The starting design is an 87-residue helical minibinder set against a polymerase beta nucleotidyltransferase domain-containing protein from the DPANN group. All structures and effects on binding described here are computed predictions, not laboratory measurements.

Target: MDLISFLKKNKDARKIFGKREIKIIEKQLLGIYLTQSEKNRLSRDVRKKFEIIEKLCRFTEEFKLKKGSKIKQTIQETKEIILEDELVKKIKKIILFGSVIEKTLTFRSDIDIAVQFDKITINEATKFRTRVSGKVPSRIDIQVYNHMPNKIKKQIDKKGKILYENNR

Starting binder: GLELLKRILAGLERLYAAVKAILAFLEARERELERRKANGEPVSEEELERVKRQILEVKAIIEPIKTPIMIVMRQIEKAEDEIKAQQ

A model of the two together, with the target as the first chain:
């Protein structure tokens, strides 16, 4: 795809370039005569925008490395999805865990969330995990606390962070 | 016995890892198609929807695999606790 097509098809281009600037770019690329005012706008504004965009490209990885707020947002969204599930009335706790249970956890992921129910069968737990996992990013591993080995439960109880607790 | 349960767990863990690798492949394909679409490159919307559907299907396979893993882990724990109780 060429530049003209990209600028015309991408609605977010208007967040960077005004309509007049897009028109000037189009005229420049097609070889259409530019007025002196258009030439000034090209050199002063349009070309400067391309220069700064080029320089910013080398910082994209640094911007992505500030994922801490994105991770917290993802965890909060997952909590909301869990609390919207049909089994919400049976949920006792939602617990964030992960690196605190590193070597004993088979299903290693970036973010591990255990849901504790008042009562739940293994079949219900499998269906619950299937419903929620389909709605959350794969980096999140959903577990049902009730059926975990006791050693893992103890580690979650000791080092886990409670995201929700129903005290009813 | 205990050694058989540990071999079963290792096999289930390998199956889980293999299915997770398939999921990672599909998600990489989805990200590439979304990137192309965002850049204005031609993308089959039908292929993108098919990949998204496949991701959901694989996620649905993963969760039932985790069930026997958890059951076997509990059986191993019980067997180990019984051995300790006899000592």
């Amino acid at each position: 795809m060429d530049l003209i097509s990209f600028l015309k098809k991408n609605k977010d281009a208007r967040k960077i370039f005004g309509k007049r600037e897009i028109k000037i770019i189009e005229k420049q690329l097609l070889g259409i005569y530019l007025t002196q005012s258009e030439k000034n706008r090209l050199s002063r504004d349009v070309r400067k925008k391309f220069e700064i965009i080029e320089k910013l490209c080398r910082f994209t990885e640094e911007f992505k490395l500030k994922k801490g707020s994105k991770i917290k947002q993802t965890i909060q969204e997952t909590k909301e999805i869990i609390l919207e599930d049909e089994l919400v009335k049976k949920i006792k706790k939602i617990i964030l865990f992960g690196s605190v249970i590193e070597k004993t956890l088979t299903f290693r992921s970036d973010i591990d969330i255990a849901v504790q129910f008042d009562k739940i069968t293994i079949n219900e737990a499998t269906k619950f995990r299937t419903r929620v996992s389909g709605k959350v990013p794969s980096r999140i591993d959903i577990q049902v606390y009730n059926h975990m080995p006791n050693k893992i439960k103890k580690q979650i109880d000791k080092k886990g962070k409670i995201l929700y607790e129903n005290n009813r | 016995g205990l050694e058989l349960l540990k071999r079963i767990l290792a096999g289930l863990e390998r199956l889980y890892a293999a299915v997770k690798a398939i999921l990672a492949f599909l998600e990489a394909r989805e990200r590439e198609l979304e990137r192309r679409k965002a850049n204005g490159e031609p993308v089959s919307e039908e292929e993108l929807e098919r990949v998204k559907r496949q991701i959901l299907e694989v996620k649905a396979i993963i969760e039932p695999i985790k069930t026997p893993i958890m059951i076997v882990m509990r059986q191993i724990e019980k067997a180990e606790d019984e051995i300790k109780a006899q000592q």

Below, residues numbered above 100 belong to the target and the rest to the binder. The binder's second helix supplies most of the interface. At one end, Lys59 hydrogen-bonds to the target backbone at Ser133 and Val136. In the middle, Glu63 and Lys66 form salt bridges with target Arg129 and Asp141, respectively. Farther along, Met70, Met73, Arg74 and Glu77 meet the target stretch from His147 to Lys151. The first helix adds contacts through Glu13, Tyr16 and Glu27. This design is the first incumbent, the best so far, from which each variant is made.

## Variant 1: positions 41 and 77

Glu41Lys with Glu77Arg scores far below the incumbent. Glu41 sits in a loop without lasting target contact, whereas Glu77 rests against Pro149 and Asn150 and hydrogen-bonds to the backbone of Asn150 and Lys151. The variant cannot be placed reliably on the target. A carboxylate can accept hydrogen bonds from backbone amides and arginine cannot, making position 77 the likelier cause.

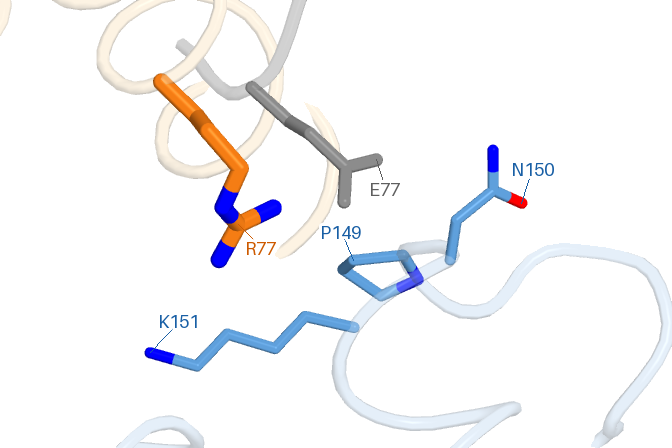
Glu77Arg beside Pro149, Asn150 and Lys151, with the old side chain gray, the new one orange and target residues blue. These views use one predicted model apiece and draw its polar contacts as dashes; a bond that most other predictions lack is treated as absent in the text.

## Variant 2: positions 16 and 77

Tyr16Arg with Glu77Ile is predicted to be very harmful. Again, no trustworthy binding arrangement emerges. Arginine removes the aromatic ring that lies against target Phe107, and isoleucine cannot make the hydrogen bonds of Glu77. Either loss could contribute.

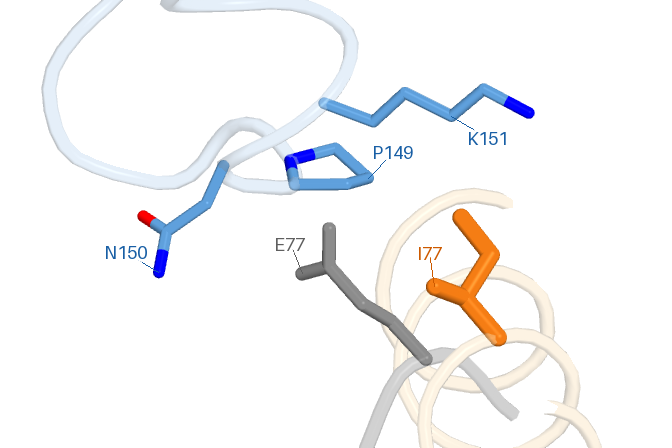
Glu77Ile beside target Pro149, Asn150 and Lys151.

## Variant 3: positions 60 and 69

Ala60Leu with Ile69Val has lower predicted affinity. On the second helix, Leu60 settles against target Thr130, which alanine only grazes, but the shorter Val69 loses isoleucine's contact with Thr106 and Phe107. Lys59 also loses its bond to the Ser133 backbone. The new packing apparently fails to offset the losses.

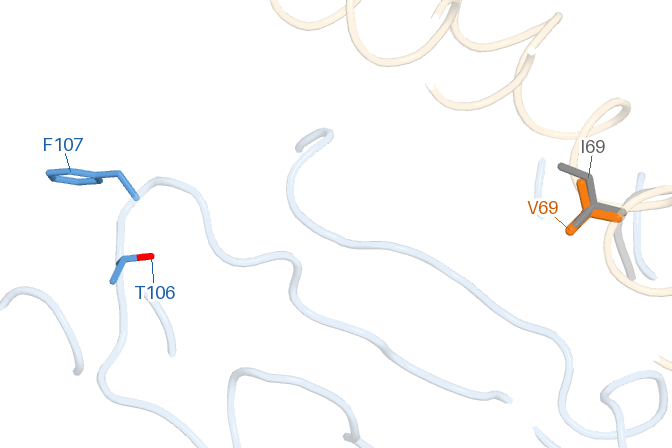
Ile69Val near target Thr106 and Phe107.

## Variant 4: positions 20 and 59

Together, Lys20Leu and Lys59Arg score below the incumbent. Position 20, on the first helix, trades a faint contact with target Ser138 for packing against Phe107, while Arg59 preserves lysine's backbone hydrogen bonds. Leu56 leaves Gly134, but other contacts appear, so the decline has no clear explanation.

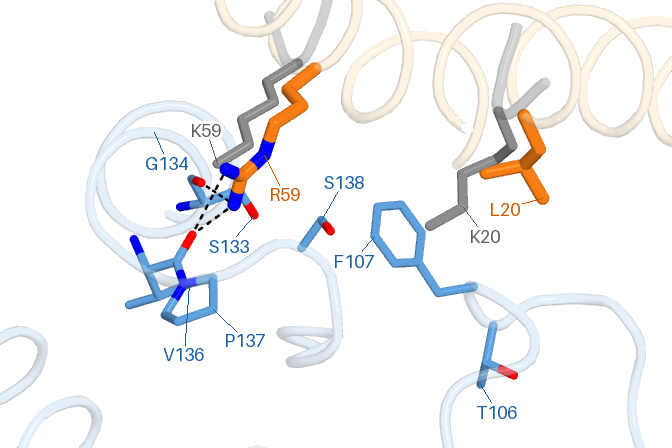
Lys59Arg and Lys20Leu with target Phe107, Ser133, Val136 and Ser138.

## Variant 5: positions 67 and 77

With Thr67Ile and Glu77Asn, predicted affinity is far lower. The binder's placement becomes uncertain. Isoleucine lacks the hydroxyl with which Thr67 can bond to target Thr126 and Arg129, and asparagine is uncharged and shorter than glutamate. The repeated collapse implicates Glu77, although it is never mutated alone.

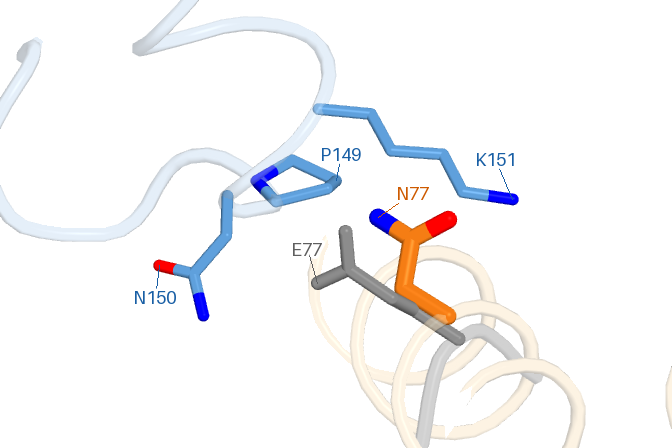
Glu77Asn, with the variant overlaid on the earlier design's pose, near target Pro149, Asn150 and Lys151.

## Variant 6: positions 60 and 63

Ala60Ser plus Glu63Gln is predicted to be harmful. Ser60, like alanine, hardly reaches target Thr130. Gln63 keeps glutamate's packing and hydrogen-bonds to Arg129 and Ser133, but a neutral amide cannot form the salt bridge with Arg129. The missing charge is a plausible cause, though Lys59 also loses its bond to Ser133.

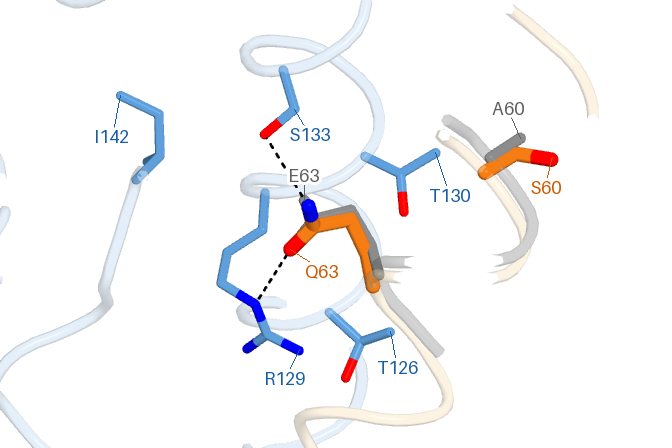
Glu63Gln and Ala60Ser with target Arg129, Thr130 and Ser133.

## Variant 7: positions 27 and 63

The pair Glu27Asp and Glu63Lys scores far below the incumbent. No dependable complex is modelled. Aspartate shortens the side chain that bonds to target Ser138, while lysine puts a positive charge where glutamate pairs with Arg129. Repulsion there seems the more serious problem.

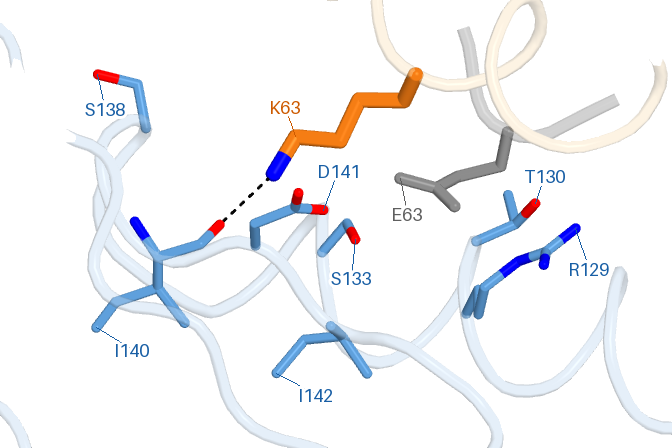
Glu63Lys with target Arg129, Thr130, Ser133 and Asp141.

## Variant 8: position 63

Glu63Asn alone gives much lower predicted affinity. Asn63 still lies against target Arg129 and Thr130 and hydrogen-bonds to Ser133, but the salt bridge is gone, and nearby Lys66 loses its bond to the Ile142 backbone. This isolates position 63 and suggests that it needs glutamate's charge, and perhaps its reach.

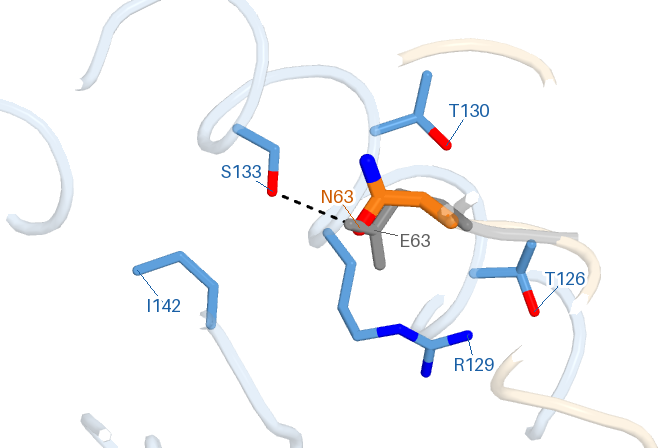
Glu63Asn with target Arg129, Thr130, Ser133 and Ile142.

## Variant 9: position 59

Lys59Glu is predicted to be severely harmful. Lysine bonds to the backbone of target Ser133 and Val136 and leans on Ser138, whereas glutamate only skims this region. A target helix ends here, and its exposed carbonyl oxygens probably favor a positive hydrogen-bond donor. That fits arginine keeping the same bonds in variant 4.

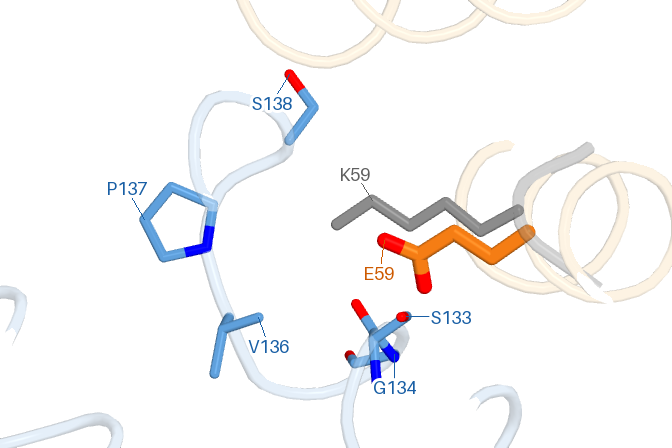
Lys59Glu near target Ser133, Gly134, Val136 and Ser138.

## Variant 10: positions 27 and 74

Glu27Asp with Arg74Val scores above the incumbent, and both mutations are carried forward. Asp27 keeps the hydrogen bond to target Ser138. Val74 touches only Pro149, where arginine also reaches His147 and Met148, and Lys59 gains packing against Ser133. A compact nonpolar group may suit the proline ring, but neither mutation can be credited alone. The tolerance of Asp27 points to Lys63 as the trouble in variant 7.

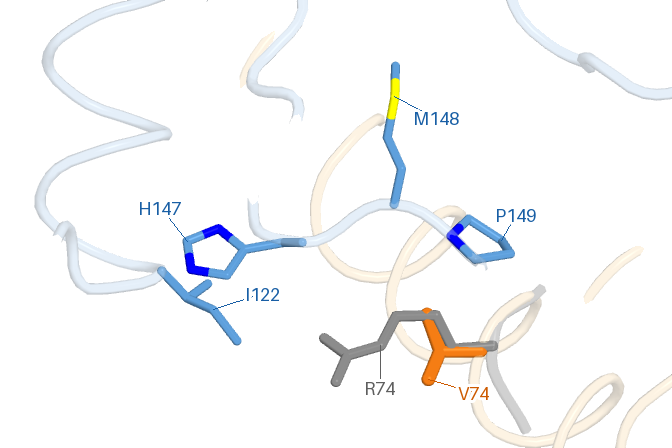
Arg74Val with target His147, Met148 and Pro149.

## Variant 11: positions 67 and 69

For Thr67Gln with Ile69Glu, predicted affinity is lower than the new incumbent's. Gln67 exchanges threonine's hydrogen bonds to target Thr126 and Arg129 for contact with Ile122. Glu69 gives up isoleucine's packing against Thr106 and Phe107. Either the polar or the nonpolar loss could be responsible.

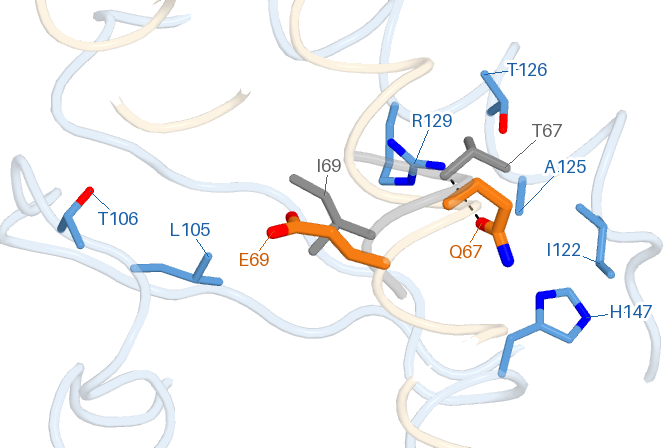
Thr67Gln and Ile69Glu with target Thr106, Ile122, Thr126 and Arg129.

## Variant 12: position 30

Glu30Asp is predicted to be harmless but brings no gain, so the incumbent stays. Neither side chain engages the target steadily from this first-helix position, and the charge is conserved. Pro64 loses its contact with Thr126 at no apparent cost.

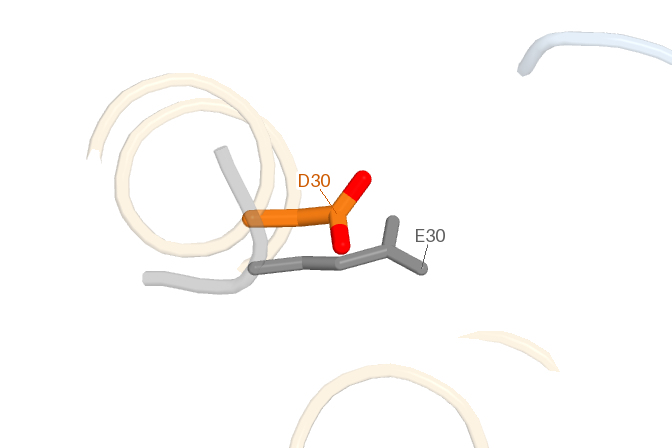
Glu30Asp, with no target residue near enough to draw.

## Variant 13: positions 63 and 73

Combining Glu63Gln and Met73Leu is predicted to be very harmful. Gln63 hydrogen-bonds to target Arg129 and Gln143 but loses the salt bridge and its packing against Thr130 and Ser133. Leu73 lacks methionine's contact with Pro149 and merely brushes Ile101, while Met70 also leaves Pro149. Disturbing both patches may explain the large drop.

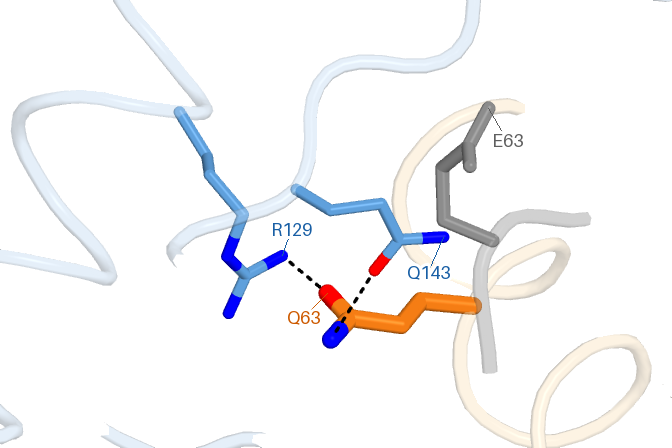
Glu63Gln, with the old binder overlaid on the new pose, near target Arg129 and Gln143.

## Variant 14: positions 4 and 16

Leu4Arg with Tyr16Lys scores about level with the incumbent and is not kept. Position 4 has no lasting target contact either way, and Lys16 gives up tyrosine's contact with Phe107. That contact appears dispensable, which strengthens the case against Glu77Ile in variant 2.

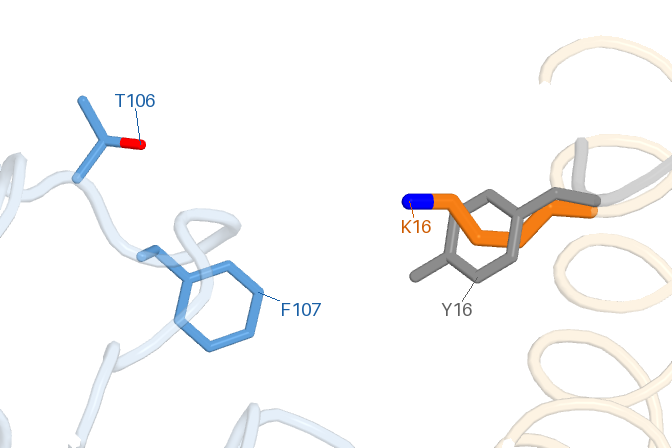
Tyr16Lys near target Thr106 and Phe107.

## Variant 15: position 64

Pro64Leu has higher predicted affinity and joins the incumbent. Contacts do not explain the gain: leucine only grazes target Thr126, which proline rests against, and Lys59 loses its packing with Ser133. Proline lacks the amide hydrogen needed for regular helical bonding, so replacing it may steady the second helix.

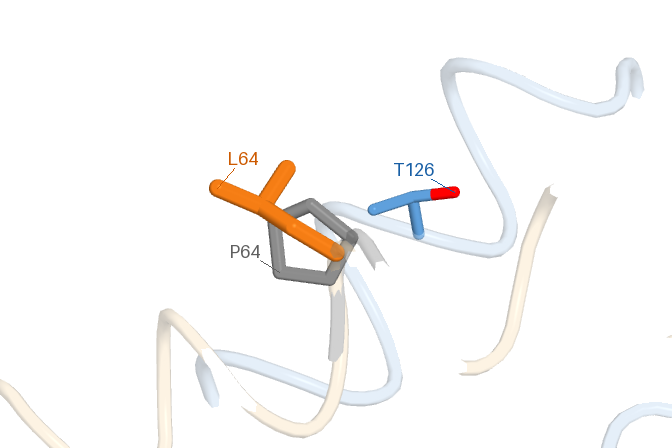
Pro64Leu beside target Thr126.

## Variant 16: positions 64 and 70

Leu64Thr and Met70Leu leave predicted affinity about unchanged, and neither is retained. Thr64 contacts target Thr126 as faintly as leucine does, consistent with proline's removal being what matters. Leu70 lies against Phe107 instead of Met148 and Pro149, possibly an even exchange of nonpolar contacts.

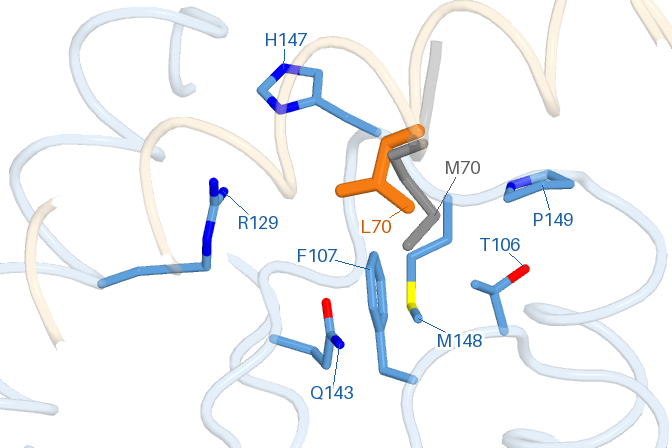
Met70Leu with target Phe107, Met148 and Pro149.

## Variant 17: positions 13 and 67

Glu13Tyr with Thr67Glu is predicted to be harmless, without displacing the incumbent. Glu13 by now only brushes target Thr104, and tyrosine is similarly peripheral near Leu105 and Phe107. Glu67 loses the hydrogen bond to Arg129, keeps the one to Thr126 and adds contact with Ile122. Keeping the Thr126 bond may distinguish it from Gln67, though the accompanying mutations cloud that comparison.

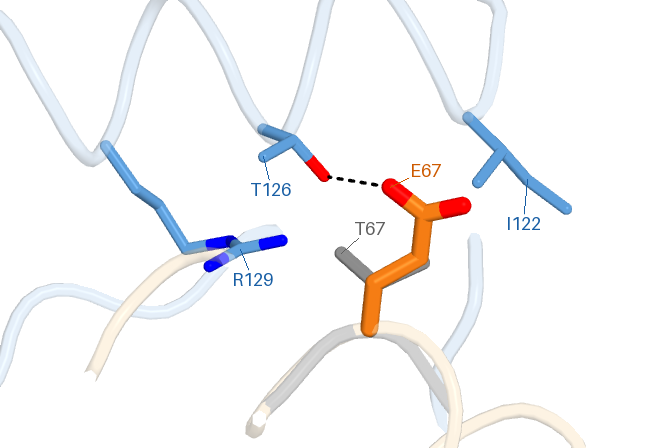
Thr67Glu with target Ile122, Thr126 and Arg129.

## The resulting design

The best design carries Glu27Asp, Pro64Leu and Arg74Val, and its predicted affinity is far higher than the starting design's, with a confidently modelled interface.

Final binder: GLELLKRILAGLERLYAAVKAILAFLDARERELERRKANGEPVSEEELERVKRQILEVKAIIELIKTPIMIVMVQIEKAEDEIKAQQ

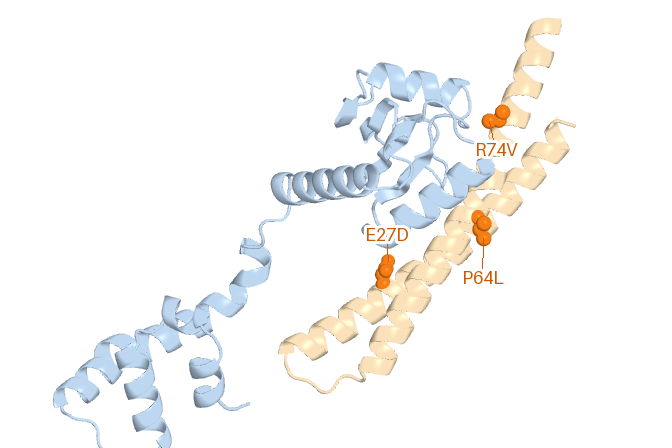
The whole final complex, with the target pale blue, the binder pale orange and side chains that differ from the start as orange spheres.

Against this target, the predictions favor charged anchors spread along the binder's second helix. Position 59 wants lysine facing the target backbone at Ser133 and Val136, and position 63 wants glutamate paired with Arg129, both supported by single mutations. Paired mutations suggest that position 77 needs glutamate for the backbone of Asn150 and Lys151. Lys66 bridges to Asp141, but its importance is untested.

Between the anchors, the favored design has a hydrogen-bonding side chain at 67 for target Thr126, Ile71 against Ile122, and nonpolar side chains at 70, 73 and 74 around Pro149. The first helix appears more forgiving, with either acidic residue at 27 reaching Ser138. The predictions argue against proline at 64, a negative charge at 59, a neutral or positive residue at 63 and, less certainly, replacing Glu77 or Ile69.